A phenylalanine stands out on this target: a flat, oily ring on a helix, with a positively charged arginine further along the same chain. What should a binder place against such a pair?

The target is the HTH iclR-type domain-containing protein from Gammaproteobacteria. Helix-turn-helix domains of this kind typically bind DNA. The binder is a 64-residue minibinder. Every structure and outcome here is computed, not measured, so experiments could disagree.

Target sequence: MGKRRLAWQFLCLCHAREHDFSAEQVAQAVGMNSENARIFLALLNKAGRLERVWQGRGALSHRYRLLDASPLPLFKRKQPRKQPLVHQRIWNSVRILRMFTVAEVAATARASEITTRRYLRALERSRLLRVVNREEGRVLYRLNLDSGTEPPQVKPGGVYVPSRQQLYPYREEL

Starting binder, the first template: MSLEEMYRIVQRILRRVLRLVGRYERMQRRRGSPRTARIIHELTFIELALQFTLQLIEHAIRAQ

Predicted structure:
């Protein structure tokens, strides 16, 4: 369930520090049953994501290192709550269309124009989109930064881009 | 206890662990031993677990 996702997040943290781990350490860090942690690490090892850096003997567990922190396909879960679901659809449409109006994105994303307008404005204020043209209340946008499949997240003061682990602050208005 | 109070407590603990790691790393450079290396390795794991805990608390704060 969610414990494997937490375990994966912890392993990525270890990977960034080049630190090895055992199944017991993973279980302790994320509150996971030790046997389930062993099964999960065995799956990752079989998938070629781990390197065994010390072979366990008797009661001593194997120690592993994560070789590659790129996302695992098996963790494509339902989006966490409410707003992110519609933002994912809008972002998908933006990446496909690349140049678009609010109405075009709302139609392709099956989202309301109000929700779409608010999200696109936040992206433009953080310079992930650019206004190409304004004609009689109609705004044409272009995508400046394609940060990948994860939708940028609206935060106080800006937009957080998970793939870059970076907040893009709203521009100051003069 | 609020999430913000939990964050501050864990952060304080993490700072102390980092100072200990620094102390043992200096000791290892001056006079290395397998025992000192093991202590550093154990403390570094504790540091990582605390960093992970801070990330979870921070995520929970943002979700409020």
């Amino acid at each position: 369930m969610g414990k494997r996702r937490l375990a994966w997040q912890f392993l990525c943290l270890c990977h960034a520090r080049e630190h090895d781990f055992s199944a017991e350490q993973v279980a302790q860090a994320v509150g996971m049953n030790s046997e389930n942690a062993r099964i999960f690490l065995a799956l990752l090892n079989k998938a070629g994501r781990l390197e065994r850096v010390w072979q366990g003997r008797g009661a001593l567990s194997h120690r592993y290192r994560l070789l590659d922190a790129s996302p695992l396909p098996l963790f494509k879960r339902k989006q966490p709550r409410k707003q992110p679901l519609v933002h994912q659809r809008i972002w998908n449409s933006v990446r496909i269309l690349r140049m678009f109006t609010v109405a075009e994105v709302a139609a392709t994303a099956r989202a309301s124009e109000i929700t779409t307008r608010r999200y696109l404005r936040a992206l433009e204020r953080s310079r992930l989109l650019r206004v190409v043209n304004r004609e009689e209340g109609r705004v044409l946008y272009r995508l400046n930064l394609d940060s990948g499949t994860e939708p940028p997240q609206v935060k106080p003061g800006g937009v957080y881009v998970p793939s870059r682990q970076q907040l893009y602050p709203y521009r100051e208005e003069l | 206890m609020s999430l913000e109070e939990m964050y501050r407590i864990v952060q304080r603990i993490l700072r102390r662990v980092l100072r200990l790691v620094g102390r043992y790393e200096r000791m290892q450079r001056r006079r290395g031993s397998p025992r000192t290396a093991r202590i550093i390795h154990e403390l570094t794991f504790i540091e990582l677990a605390l960093q992970f805990t801070l990330q979870l608390i921070e995520h929970a704060i943002r979700a409020q």

The phenylalanine is the target's F10, and the arginine is its R17. The binder meets them with its helix 2. There F52 covers target residues L6, Q9, F10 and V30, F45 lies against F10 and Q25, and L48 sits among L13, C14, R17 and H19. E47 forms a salt bridge with R17, H41 hydrogen-bonds to H19 and D20, and T44 touches H19. Each design below mutates the template, meaning the best design so far, and replaces it only if predicted to bind better.

## Design 1: A49I

**Problem:** A49 sits mid-helix 2. What happens when this small alanine becomes a bulkier, oilier isoleucine?

**Solution:** A49I is predicted to impair binding severely, so the template stays. A49 only grazes the target's F10, and with I49 the model finds no placement it trusts. Perhaps the added bulk does not fit beside the neighbouring side chains.

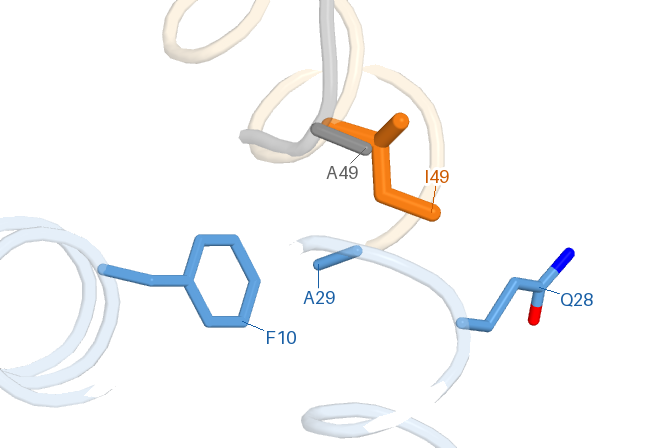
A49I near target residues F10, Q28 and A29, with the old side chain gray, the new one orange and the target blue. Only one of the repeated predictions is pictured each time, with dashes for its possible hydrogen bonds; a bond that most other predictions lack is treated as absent in the text.

## Design 2: F45Y, L48R

**Problem:** Two mutations go in together: F45Y adds a hydroxyl to an aromatic ring, and L48R swaps an oily chain for a charged one. Can the interface take both?

**Solution:** Predicted affinity drops sharply, and the template is kept. F45 had covered F10 and Q25, while L48 had nestled among L13, C14, R17 and H19. The variant has no reliable pose. Placing a positive charge near the target's R17 may well repel, though the pair cannot be separated.

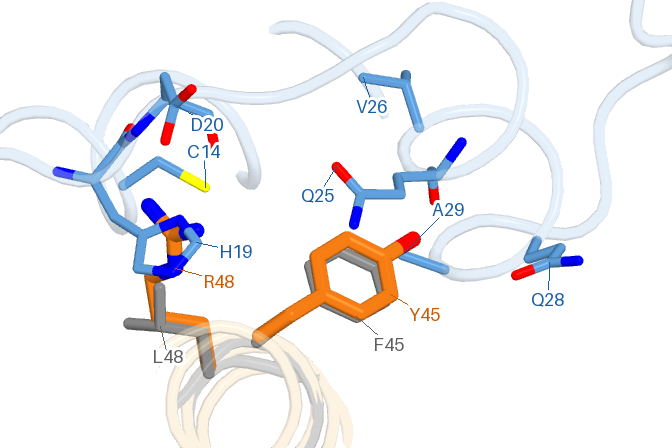
L48R and F45Y laid onto the earlier pose, near target residues C14, H19 and Q25.

## Design 3: L48N, F52Y

**Problem:** L48N makes an oily position polar, and F52Y gives another ring a hydroxyl. How does helix 2 fare?

**Solution:** Together they are predicted to impair binding by a wide margin; the template is unchanged. L48 loses its oily character beside L13 and C14, and F52 had covered L6, Q9, F10 and V30. No dependable pose emerges. Added polarity probably suits this greasy surface poorly, but either mutation could be to blame.

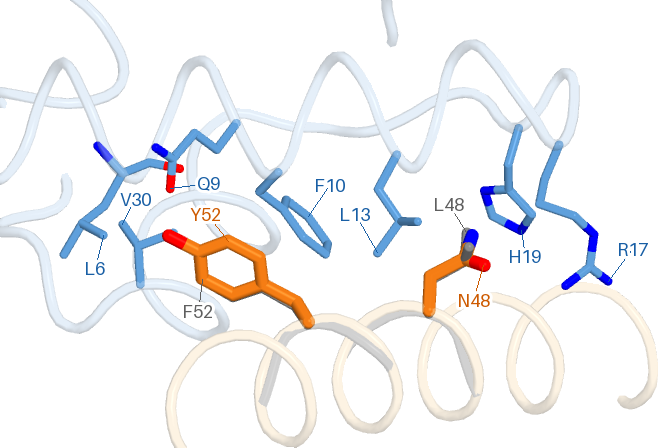
F52Y and L48N laid onto the earlier pose, near target residues L6, F10, L13 and R17.

## Design 4: F45I, F52L

**Problem:** Both mutations, F45I and F52L, replace an aromatic ring with an aliphatic chain. Is oiliness alone enough?

**Solution:** It does not appear to be: predicted affinity falls steeply, and the template carries on. Both rings had rested against F10, with F45 also reaching Q25 and F52 reaching L6, Q9 and V30. The model cannot place the variant with confidence. Losing aromatic surface against F10 is a plausible cause, shared between the two.

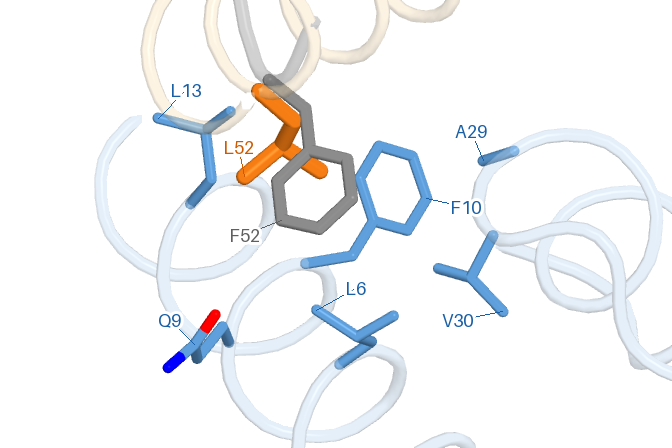
F52L laid onto the earlier pose, near target residues L6, F10 and V30.

## Design 5: F45Y, L48M

**Problem:** F45Y returns, now beside L48M, which exchanges leucine for a longer, more flexible oily chain. Does this gentler pair work?

**Solution:** The pair is predicted to impair binding strongly, leaving the template in place. The contacts at stake are F45 with F10 and Q25, and L48 with L13, C14, R17 and H19. Again there is no trustworthy pose. Both changes are modest, and the contacts do not say which one matters.

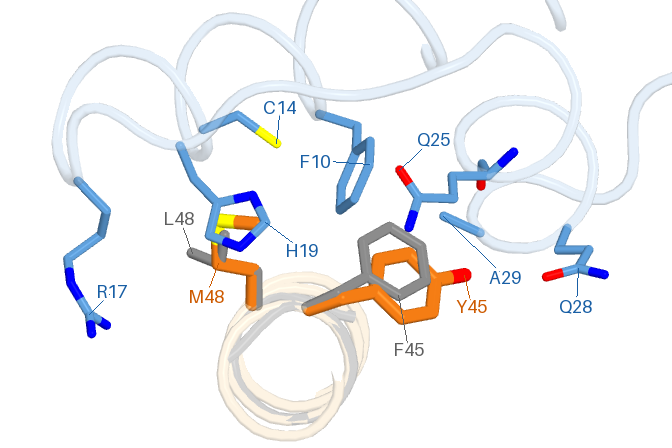
L48M and F45Y laid onto the earlier pose, near target residues F10, C14, R17 and Q25.

## Design 6: E47S

**Problem:** E47S replaces a negatively charged side chain with a small, neutral one. How much does that charge count?

**Solution:** A great deal, by this prediction: affinity decreases sharply and the template stands. E47 forms a salt bridge with the target's R17. Serine carries no charge to replace it, and the modelled pose loses its certainty. As the only mutation here, E47S points to the lost charge pairing as the likely reason.

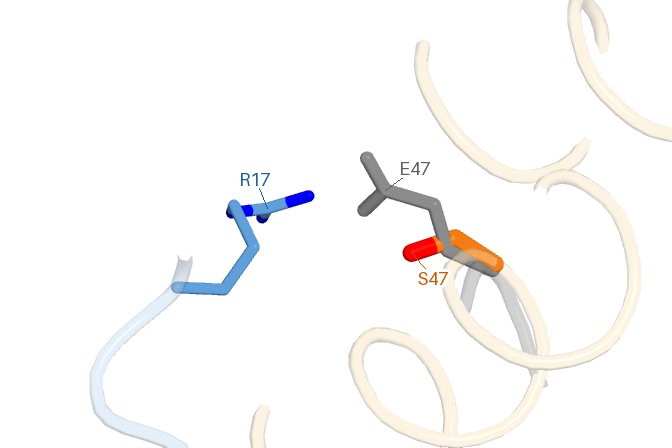
E47S laid onto the earlier pose, near the target's R17.

## Design 7: F52I

**Problem:** F52I is tried alone, turning a phenylalanine into a branched aliphatic residue. What does the ring contribute?

**Solution:** Without the ring, binding is predicted to be far weaker, and the template is retained. F52 spans L6, Q9, F10 and V30, whereas I52 yields no confident placement. Isoleucine is oily but smaller and not aromatic, so it probably covers this patch less well.

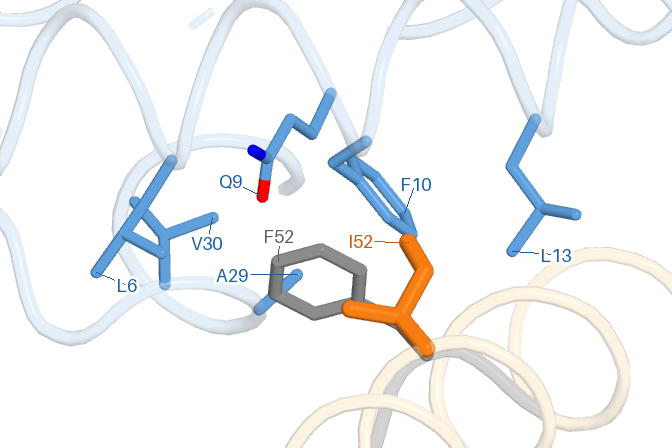
F52I laid onto the earlier pose, near target residues L6, Q9, F10 and V30.

## Design 8: T53R

**Problem:** T53R puts a long, positively charged side chain where a short polar one stood. Does the extra reach matter?

**Solution:** T53R is predicted to improve binding and becomes the new template. T53 had no lasting contact with the target; R53 lightly meets A29, E173 and L174. Its charge may suit the negative E173, but the touch is slight and the whole pose shifts, so the contacts explain the gain only in part.

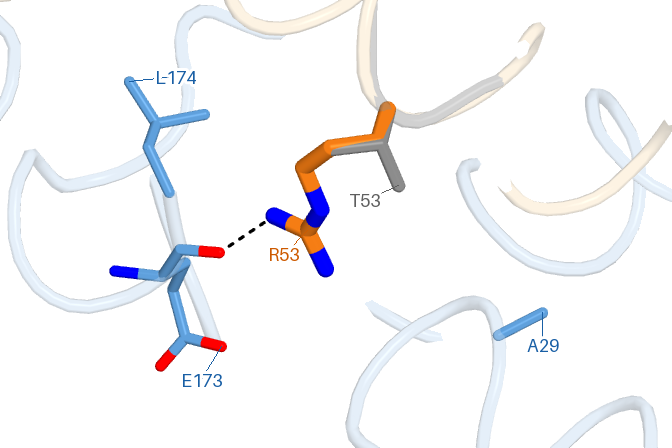
T53R in the new pose, with the old binder laid over it, near target residues A29, E173 and L174.

## Design 9: A49I, Q55R

**Problem:** On the R53 template, A49I is tried again, this time with Q55R. Does the changed background alter the answer?

**Solution:** Predicted affinity decreases sharply, so the R53 template remains. I49 now rests firmly against F10, and R53 gains a hydrogen bond to the backbone of Q28. Against that, R55 loses the faint touch Q55 had with L13, and the pose moves. These contacts do not account for so large a loss.

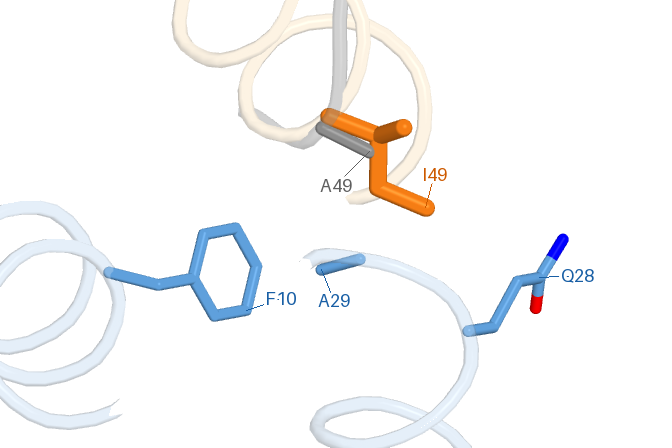
A49I near target residues F10, Q28 and A29.

## Design 10: F45G, A49I

**Problem:** A49I comes back with F45G, which strips a large ring down to no side chain at all. What does the exchange do?

**Solution:** The combination is predicted to improve binding, and both mutations join R53 in the template. F45 had covered F10, H19 and Q25; G45 merely brushes H19 and Q25. I49, however, now lies against F10, Q25, Q28 and A29, F52 adds L13 and A29, and R53 settles on A29. Removing the ring may make room for isoleucine, although F45G alone is untested.

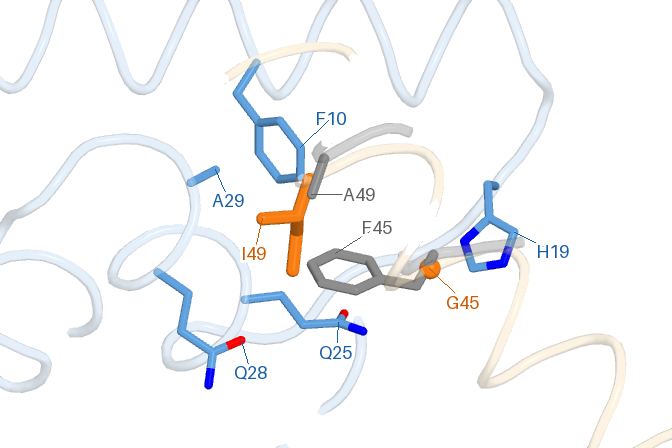
A49I and F45G near target residues F10, H19, Q25 and Q28.

## Design 11: P34R

**Problem:** P34R places a charged side chain near the start of helix 2. Does the target notice?

**Solution:** Hardly: predicted affinity is about the same, and the template is not replaced. Neither P34 nor R34 has a steady contact with the target, though the pose shifts. A position this remote probably has little direct say.

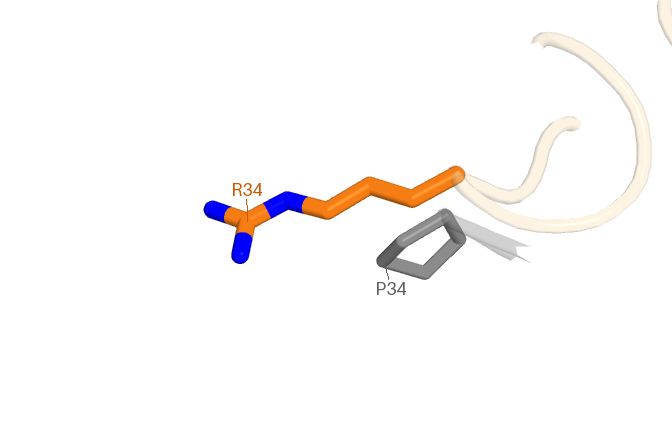
P34R, with no target residue close enough to be drawn.

## Design 12: G45S

**Problem:** G45S adds a small hydroxyl-bearing side chain to the glycine position. Is there any use for it?

**Solution:** Binding is predicted to stay level, so G45 is kept. The glycine skims H19 and Q25; serine does the same and adds a light touch on R63. So small a side chain likely changes too little to count.

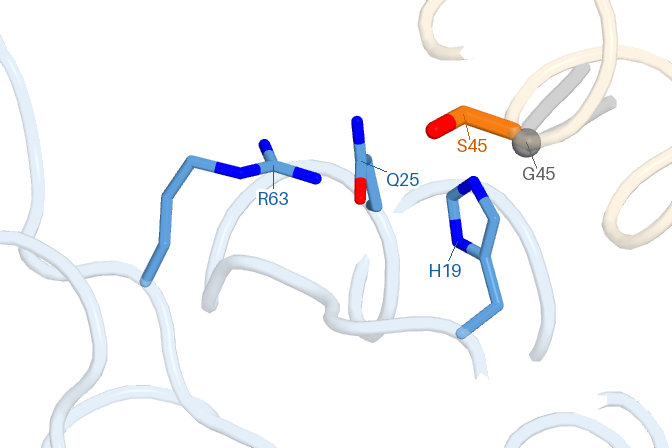
G45S near target residues H19, Q25 and R63.

## Design 13: I49T, L56W

**Problem:** I49T makes an oily residue more polar, while L56W installs a large aromatic. What is the net effect?

**Solution:** Together they are predicted to impair binding heavily, and the template holds. T49 keeps Q28 and A29 but loses F10 and Q25, and R53 gives up its hydrogen bond to the backbone of A29. W56 gains L6, Y168, P169 and L174, and H59 gains contacts with S126 and R127. Threonine's polarity may suit F10 less well, but the two effects are entangled.

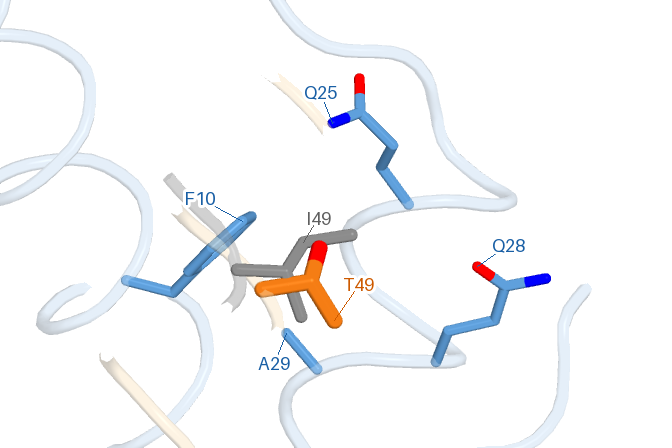
I49T near target residues F10, Q25, Q28 and A29.

## Design 14: F52L, A63G

**Problem:** F52L is paired with A63G, a trim near the end of helix 2. Can the present template absorb this?

**Solution:** Predicted affinity falls a long way, and neither mutation is kept. F52 covers L6, Q9, F10, L13, A29 and V30; A63 rests on R127, and its backbone hydrogen-bonds to N144. The model offers no firm pose for the variant. Loss of the aromatic ring is a likely contributor, with A63G's share unknown.

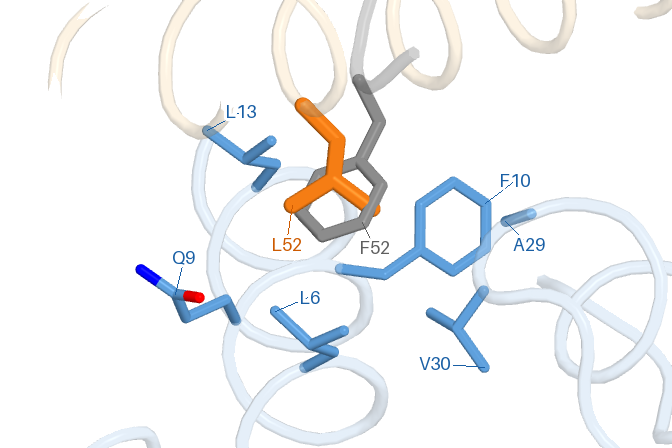
F52L near target residues L6, F10, L13 and V30.

## Design 15: L56W

**Problem:** L56W is now tested by itself. What does the large aromatic do without I49T?

**Solution:** L56W is predicted to impair binding, plainly but less drastically than the pair, so L56 stays. Leucine only skims L6 and A29, while tryptophan lies against L6, Y168 and P169, and R53 gains a hydrogen bond to the backbone of Q28. More contact accompanies a worse prediction, which the contacts leave unexplained.

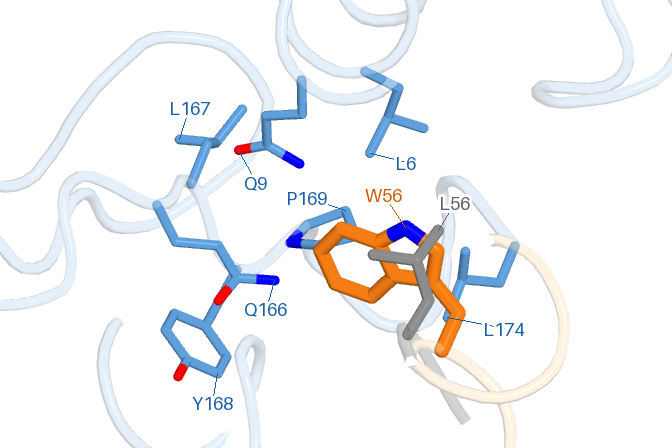
L56W near target residues L6, Y168 and P169.

## Design 16: H41Y, A63W

**Problem:** H41Y and A63W enlarge residues toward opposite ends of helix 2. Do larger aromatics help there?

**Solution:** The two are predicted to impair binding severely, and the template is untouched. Y41 reaches H19, D20, Q25 and R63 and hydrogen-bonds to Q25 and the backbone of S22, but H41's hydrogen bond to D20 goes. W63 keeps R127 and N144. Elsewhere L48 loses L13 and R53 loses A29, so the bulk may disturb the centre.

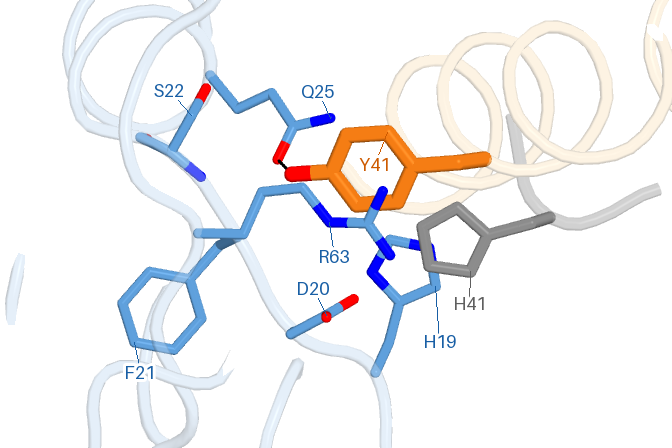
H41Y near target residues H19, D20, S22 and Q25.

## Design 17: F52V, R53A

**Problem:** F52V shrinks an aromatic ring, and R53A removes a long charged chain next door. What remains?

**Solution:** Too little, it seems: predicted affinity decreases greatly and the template survives. F52's broad oily contact is cut back, and so is R53, which hydrogen-bonds to the backbone of A29 and lies against that residue. No credible pose results. Both losses are of size and reach, and the design cannot apportion them.

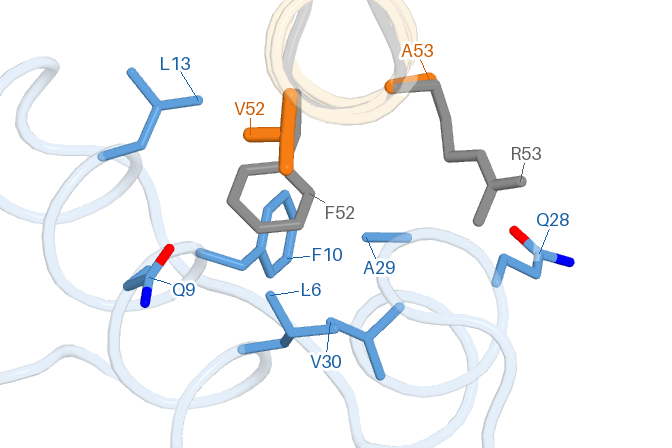
F52V and R53A laid onto the earlier pose, near target residues F10, L13, A29 and V30.

## Design 18: G45L

**Problem:** G45L fills the glycine position with a mid-sized oily chain. Is there space to use?

**Solution:** Apparently not, since G45L is predicted to impair binding strongly; G45 remains. L45 does press on H19 and Q25, but the pose shifts, I49 loses Q28, and Q51 loses its hydrogen bond to R17. The extra bulk probably costs more than it brings.

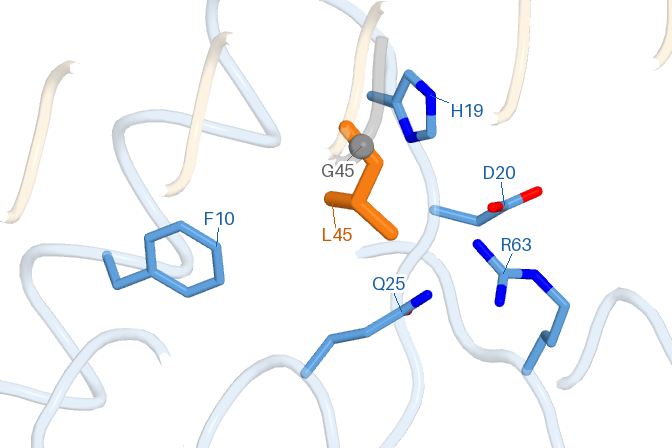
G45L near target residues F10, H19 and Q25.

## Design 19: L3M, L48M

**Problem:** L3M alters helix 1, and L48M revisits the oily position on helix 2. Are methionines fair substitutes?

**Solution:** The double mutation is predicted to impair binding, so both leucines stay. M48 keeps C14, R17 and H19 but loses L13, which Q51 now covers instead. M3 loses L3's faint touch on R127. The poorer fit at L13 may contribute, though the two changes are not separated.

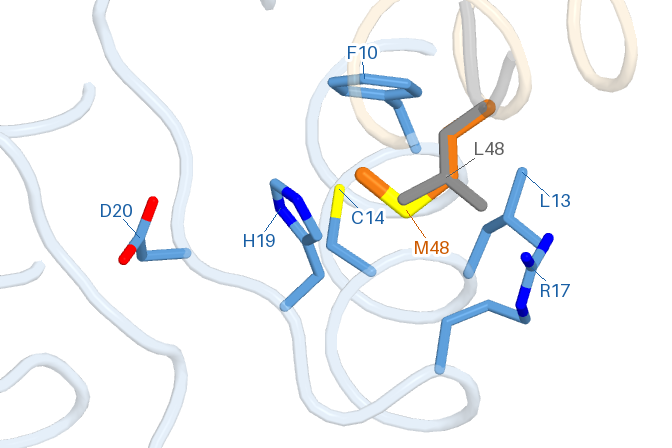
L48M near target residues L13, C14, R17 and H19.

## What this target wants from a binder

The overall best is design 10, which carries F45G, A49I and T53R and is predicted to bind far better than the start.

Final binder sequence: MSLEEMYRIVQRILRRVLRLVGRYERMQRRRGSPRTARIIHELTGIELILQFRLQLIEHAIRAQ

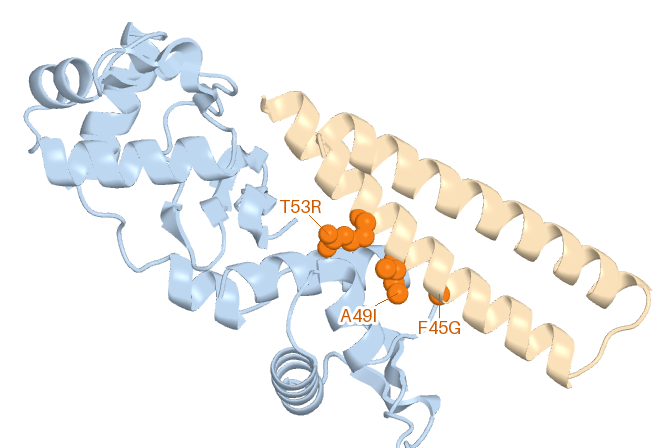
The whole final complex, with the target pale blue, the binder pale orange and the side chains changed from the start as orange spheres.

The predictions favor an oily helix 2 with polar contacts around its core. Position 52 wants phenylalanine: isoleucine fails alone, and tyrosine, leucine and valine fail in company. Position 47 wants a negative charge for the target's R17. Position 48 seems to want leucine, near L13 and C14, though arginine, asparagine and methionine were only ever tried beside other mutations.

Positions 45 and 49 are best considered together. Isoleucine at 49 does well with glycine at 45, but not in the two designs that kept F45. With I49 in place, serine at 45 is tolerated and leucine is not, so 45 should stay small.

Arginine at 53 is favored over threonine, and it reaches the A29 region. H41 serves H19 and D20, and A63 meets R127 and N144; changes at both were tested only in combinations, so their separate worth is uncertain. Position 34 looks free to vary.

What to avoid is a lost charge at 47, a lost ring at 52, bulk at 45, and tryptophan at 56. That last case carries a wider lesson: new contacts alone do not guarantee a better prediction.